# Variants of a minibinder against a Microvirga DNA polymerase

The target was a DNA-directed DNA polymerase from Microvirga, possibly a single domain.

Target sequence: MKPEDRYVVIDVETAQSYDHIIEIAAVEVIGGAISPRSFVRRVKPRSAMSPFCYAVHRISLAAVKDEPYFENVVHDLIDYVGDDTIVAHNYAYEYNTLKREFERAARPTYPRERFFCTMALAKRSGLPGKLRQACSQAGISIAHLRAEHDALNDALLAAHLFLKLGLTENKS

Starting binder sequence: SAAEDVAQMKSLIAKNDDPNAPEPDPAASSPAAKDVFEDEDDDDDLDLDDDAAPERFRRRLREHPPRLTRELRERLRDAIRRFQ

Computed backbone of the complex, before any changes:
Amino acid sequence: MKPEDRYVVIDVETAQSYDHIIEIAAVEVIGGAISPRSFVRRVKPRSAMSPFCYAVHRISLAAVKDEPYFENVVHDLIDYVGDDTIVAHNYAYEYNTLKREFERAARPTYPRERFFCTMALAKRSGLPGKLRQACSQAGISIAHLRAEHDALNDALLAAHLFLKLGLTENKS
Amino acid sequence: SAAEDVAQMKSLIAKNDDPNAPEPDPAASSPAAKDVFEDEDDDDDLDLDDDAAPERFRRRLREHPPRLTRELRERLRDAIRRFQ
């Protein structure tokens, strides 16, 4: 991977497993650095809330009752992502969630080939697959992350892991 | 459904009901779907059918229940109370 390229790291929180985004974050990595320009949106899902998902992120339907639906956010997400590689930890979750949301919004989906998985990267680097374990063993601080999952924090962790392991592998 | 999820959450709590078991590393403990499949080759699971993904997640939790911290067990109990 080339350090001068632009990468977009995405993390989602969902109302159902693999479906119905309730929070999405995207973090730009460009020139070998995390950009201060991030994309964060809460979304009103069109589904009920799974108790499992709620236990993980603690975002209630009431907390997002006045947020836009995904179809009202998707254009801004497309603009932020552009044509660049999408980075995600355990990317199958983001790939399948985005595929379903884009289909419902009548937008072309991102193909699998657009995605780069930091979980796979961590494993081939000799690290555990779970994001916070991989970051901890790679020397990326997780001490401030004692609360529930949130999309921006997880996207930033994946971005740091990507920078530490992915871009430096290809030093010439 | 919510009722199925509540039943499975109660089962997860019960499977973590050994007071003598060491507390797991918080970084390793999560019932989140994205964490459940960490041991699988993600290339093999990349194009999940809409119908298959939620049931595959529930099955994996039944067969390979994660170790849960005290904090996460309390969050599951709180969610159960909220959705029962």

All structures and effects on binding were computed, and none was tested experimentally.

Step 1. The starting binder, the first template, received D45L and A53F. Its loop residue Asp45 had grazed target Ala92 and Asn96, and Ala53 in helix 3 had touched target Tyr18. The variant ranked higher and became the template. Leu45 made a backbone hydrogen bond to target Asn96, and Phe53 covered target Ser17 and Tyr18, possibly burying more surface, although neither swap was tested alone.

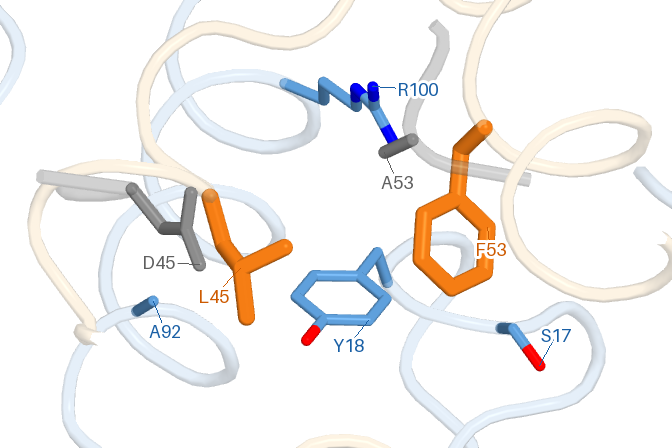
A53F and D45L beside target Ser17, Tyr18, Ala92 and Arg100, with old side chains gray, new ones orange and target residues blue. The close-ups each come from a single predicted structure, whose polar contacts are dashed; the text goes by what most predictions agree on, which may be fewer bonds.

Step 2. K34E was paired with R82M. Binder Lys34 (helix 2) had formed salt bridges with target Asp11 and Glu94, and Arg82 (helix 4) had hydrogen-bonded to target Tyr54. The pair ranked far lower. The binder could not be placed reliably, plausibly because Glu34 would face two like charges.

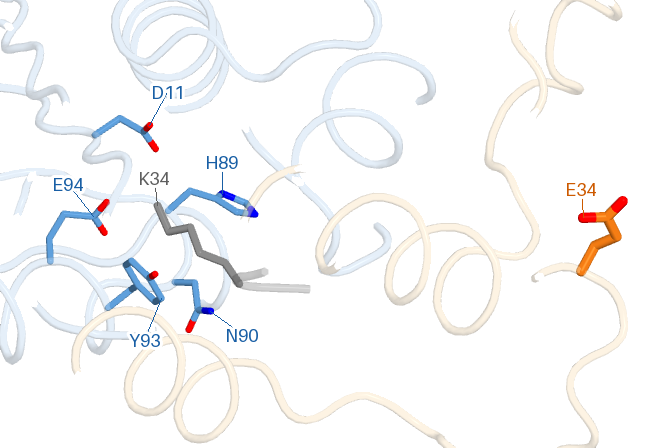
K34E, overlaid on the template's pose, near target Asp11 and Glu94.

Step 3. E38A and D50P removed two loop acids, which had formed salt bridges with target Lys130 and Arg100, respectively. By the model, this variant was more likely to bind, and both swaps were kept. Ala38 retained a backbone hydrogen bond to target Lys123, while Pro50 only brushed target Arg100. Relief of repulsion between binder Asp50 and target Asp19 may have contributed.

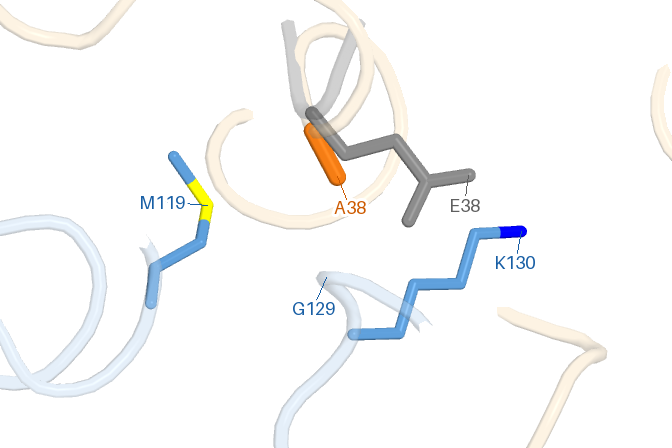
E38A beside target Met119, Gly129 and Lys130.

Step 4. L46F and F83M came next. Loop residue Leu46 had nestled among target Tyr91, Ala92, Tyr95 and Arg112, and Phe83 (helix 4) against target Met49, Pro51 and Tyr54. The design ranked far worse. Phe46 kept the same partners, but Met83 reached only target Pro51, suggesting lost aromatic packing, crowding at position 46, or both.

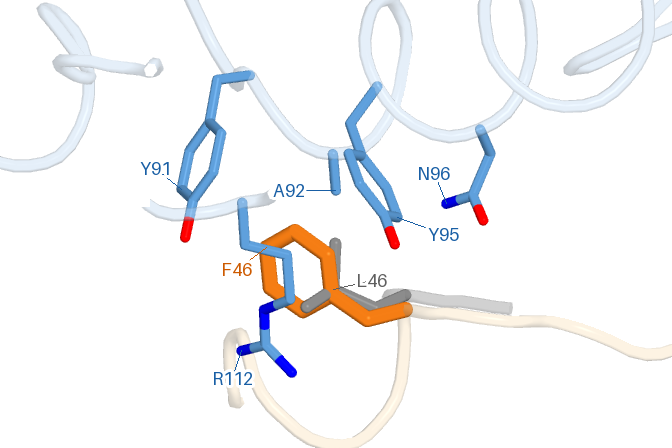
L46F among target Tyr91, Ala92, Tyr95 and Arg112.

Step 5. A28Y and D42M altered two loop positions. Ala28 had made a backbone hydrogen bond to target Lys130, and Asp42 had bonded to the backbone of target Tyr91. The result ranked below the template. Both bonds disappeared, and the remaining packing, Tyr28 on target Gln133 and Met42 around target Tyr91, apparently did not compensate.

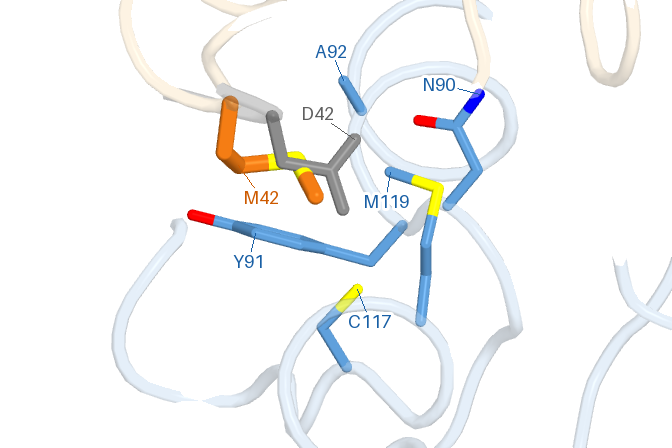
D42M beside target Asn90, Tyr91 and Ala92.

Step 6. L46D and F53L changed the residues resting on the target's Tyr91/Tyr95 and Ser17/Tyr18 patches. Predicted binding became much less likely. Asp46 gained a salt bridge with target Arg112 but left Ala92 and Tyr95, and Leu53 lost target Ser17. The added charge pair was probably a poor exchange for nonpolar contact.

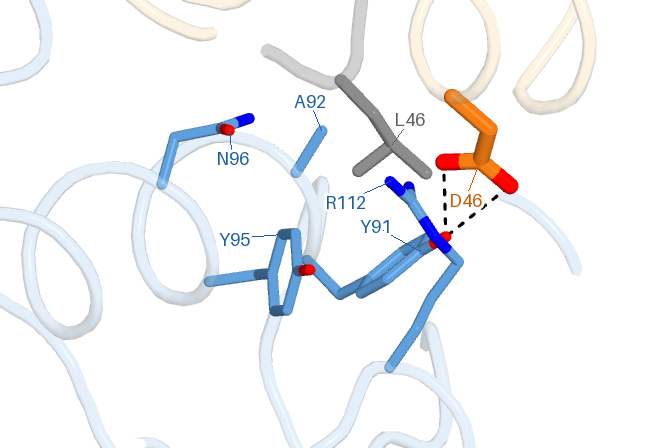
L46D among target Tyr91, Tyr95 and Arg112.

Step 7. A2F and M9F enlarged two helix 1 residues that had touched target Pro51, with Met9 also meeting target Phe52. The variant ranked far lower. The rings found no new partners, and binder Asp47 lost its bonds to target Asn96 and Lys99, so the bulk may have disturbed the wider fit.

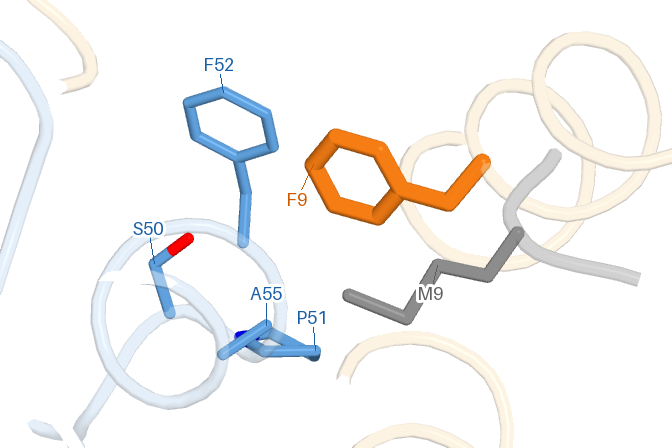
M9F beside target Pro51 and Phe52.

Step 8. D5S accompanied L46M. Asp5 (helix 1) had lain against target Pro51 and Phe52, and Leu46 against the target's Tyr91/Tyr95 patch. This combination ranked far worse. Both replacements kept those neighbors, leaving no local explanation, although binder Asp42 and Asp47 lost polar contacts.

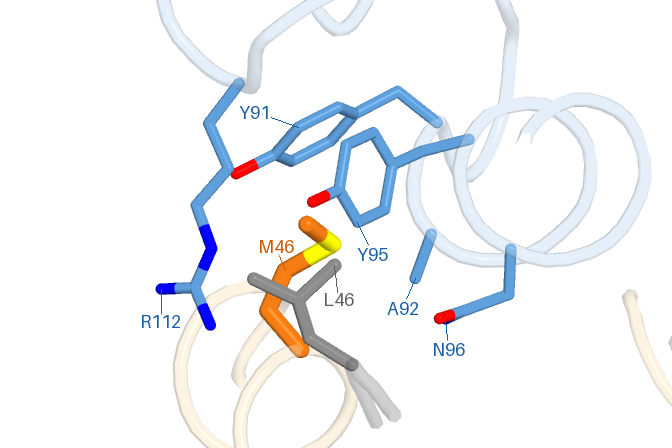
L46M among target Tyr91, Ala92 and Tyr95.

Step 9. K34N and L45N replaced the lysine bridging target Asp11 and Glu94 and the leucine whose backbone bonded to target Asn96. The model rated the variant far less likely to bind. Asn34 hydrogen-bonded to target Glu94 but could form neither salt bridge, and Asn45 lost the backbone bond. The missing positive charge was a likely contributor.

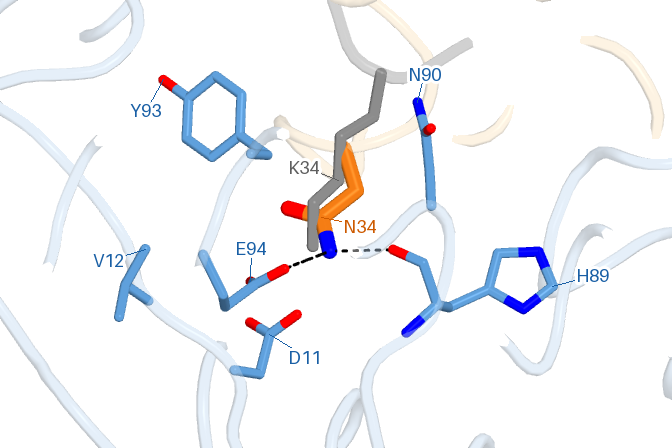
K34N near target Asp11, His89 and Glu94.

Step 10. The swaps were D43P and F57M. Loop residue Asp43 had a hydrogen bond to target Tyr91 and a salt bridge with target Arg112, while Phe57 (helix 3) had touched target Phe52. The design ranked lower. Neither new residue maintained contact with the target, which may explain the decline.

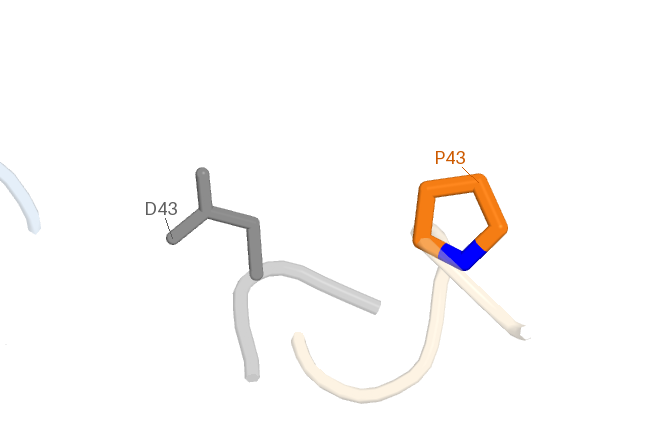
D43P, with the template overlaid on the variant's pose.

Step 11. A32F and A79F put rings at a loop position facing target Val56 and a helix 4 position facing target Ala55. They ranked far worse together. Phe32 added target Tyr93 and His149, and Phe79 moved to target Pro51 and Tyr54, but binder Ala2 and Leu12 lost their contacts. The rings may have displaced helix 1.

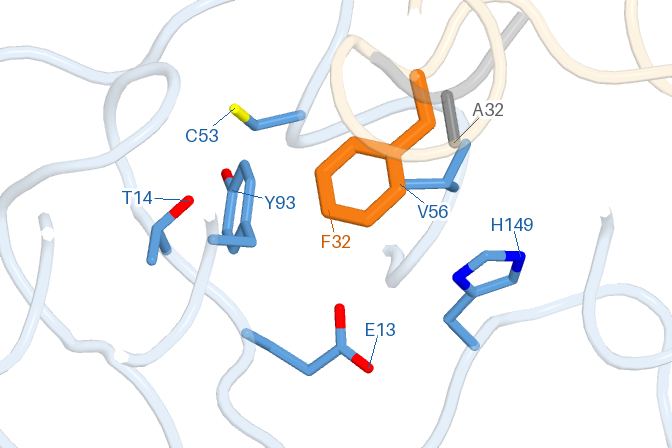
A32F near target Val56, Tyr93 and His149.

Step 12. K34N was combined with A79W, altering the binder's partner for target Asp11 and Glu94 and its small contact with target Ala55. The ranking was far lower. Both salt bridges vanished, Trp79 met target Pro51, and the binder shifted. Lost charge and excess bulk were both plausible causes.

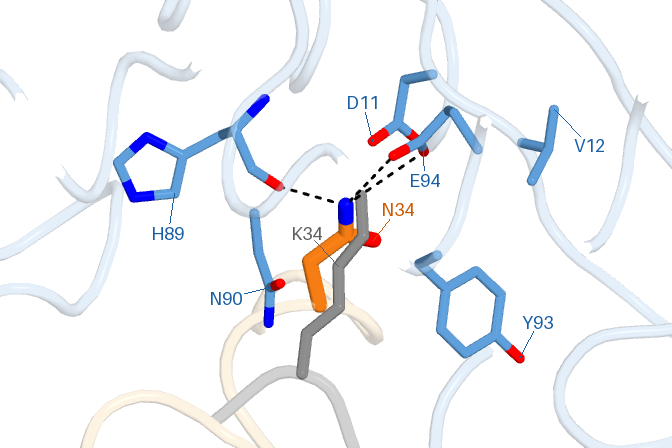
K34N beside target Asp11, Asn90 and Glu94.

Step 13. D35Q and D43T neutralized Asp35 (helix 2), which had touched target Lys130, and Asp43, the partner of target Tyr91 and Arg112. Binding was modeled as much less likely. Gln35 turned to target His89 and Thr43 made no lasting contact, suggesting that acids better suited these basic surroundings.

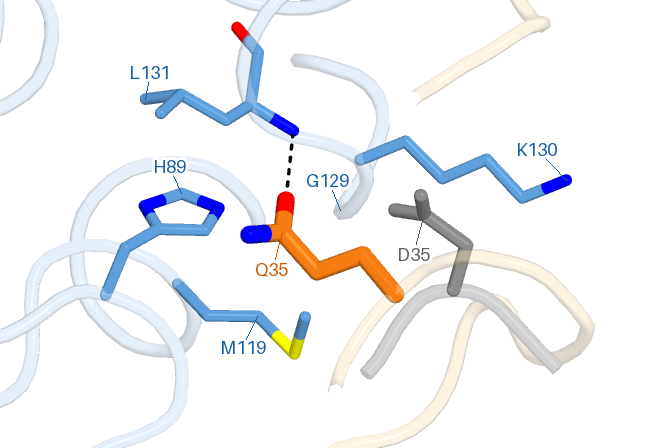
D35Q near target His89 and Lys130.

Step 14. A2K and L46M changed the residues on target Pro51 and the target's Tyr91/Tyr95 patch. The variant ranked worse. Both contacts persisted, and Met46 added a backbone hydrogen bond to target Arg112. As in step 8, binder Asp42 and Asp47 lost polar contacts, hinting that methionine unsettled the loop.

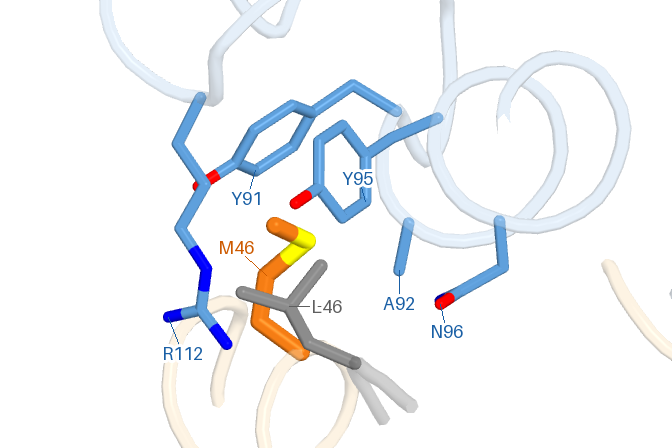
L46M beside target Tyr91, Tyr95 and Arg112.

Step 15. L45D was tried with D78E. The Leu45 backbone had bonded to target Asn96, and Asp78 (helix 4) to target Tyr54. This pair ranked lower. Both bonds survived and Asp45 gained one to target Tyr18, so the cost may have arisen elsewhere, perhaps in the loosened contacts of binder Asp42.

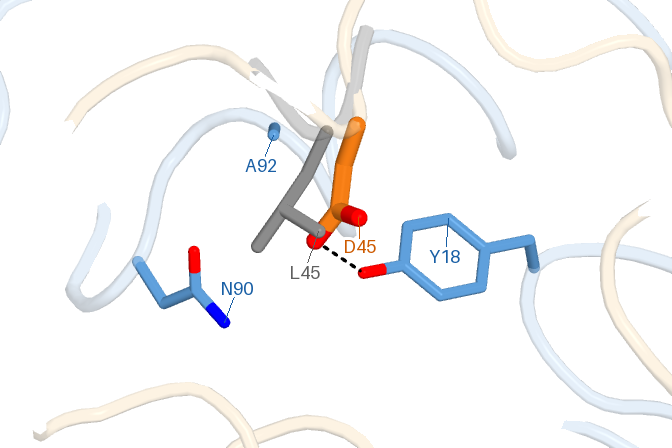
L45D near target Tyr18, Asn90 and Ala92.

Step 16. P31V and R82I replaced a loop proline touching target Phe52 and the arginine hydrogen-bonded to target Tyr54. The design ranked better and became the template. Val31 and Ile82 lay against the same respective rings, and binder Glu71 and Arg75 reached target Ala147. Branched nonpolar side chains may have suited these aromatic surfaces.

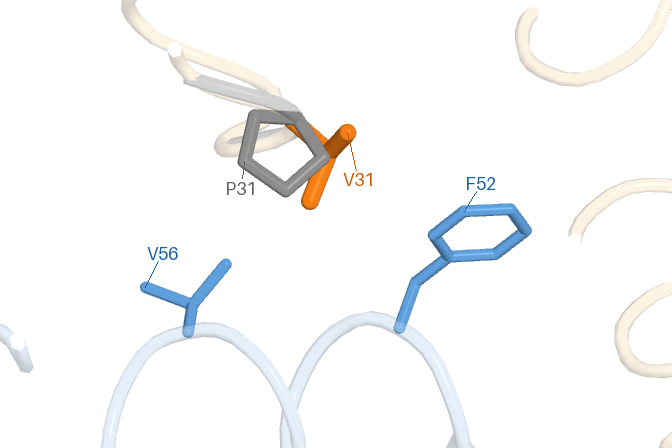
P31V beside target Phe52 and Val56.

Step 17. L45D and F53G altered the residues contacting target Asn96 and the target's Ser17/Tyr18 patch. The variant ranked far below the template. Asp45 held no stable contact, Gly53 only skimmed the target, and the binder moved. Glycine removed the ring's packing and may also have weakened helix 3.

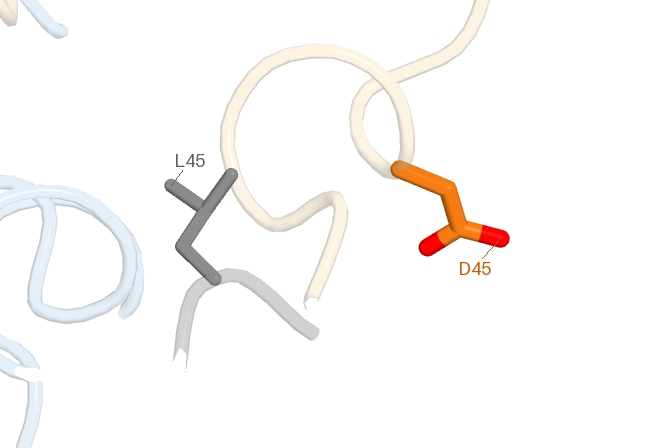
L45D, with the template overlaid on the variant's pose.

The best design came from step 16. It carried P31V, E38A, D45L, D50P, A53F and R82I, and ranked far higher than the start, with a confidently predicted interface.

Final binder sequence: SAAEDVAQMKSLIAKNDDPNAPEPDPAASSVAAKDVFADEDDDDLLDLDPDAFPERFRRRLREHPPRLTRELRERLRDAIRIFQ

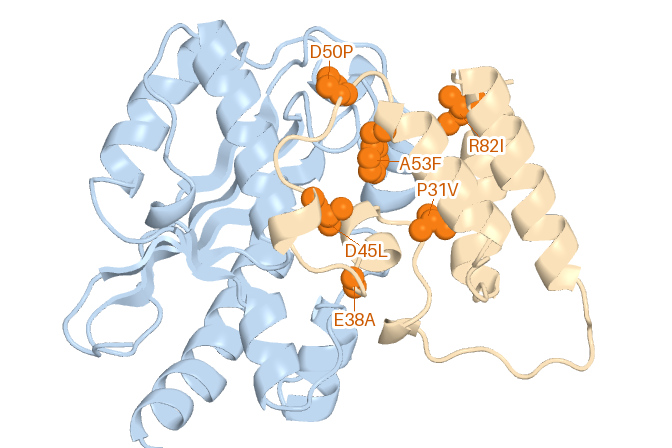
The final complex, with the target pale blue, the binder pale orange and side chains differing from the start as orange spheres.

Because swaps came in pairs, preferences at single positions remained inferences. The predictions favored a positive charge at binder position 34, where lysine bridged target Asp11 and Glu94. They also favored fitted nonpolar side chains: Leu46 on target Tyr91 and Tyr95, Phe53 on target Ser17 and Tyr18, and Met9, Val31, Phe57, Ile82 and Phe83 around target Pro51, Phe52 and Tyr54. The better binders kept aspartates at 35, 42 and 43 and leucine at 45, while the acids at 38 and 50 were dispensable. The predictions disfavored variants that removed Lys34, replaced Leu46, shrank the interface phenylalanines or added aromatic bulk at binder positions 2, 9, 28, 32 or 79, even when new contacts appeared.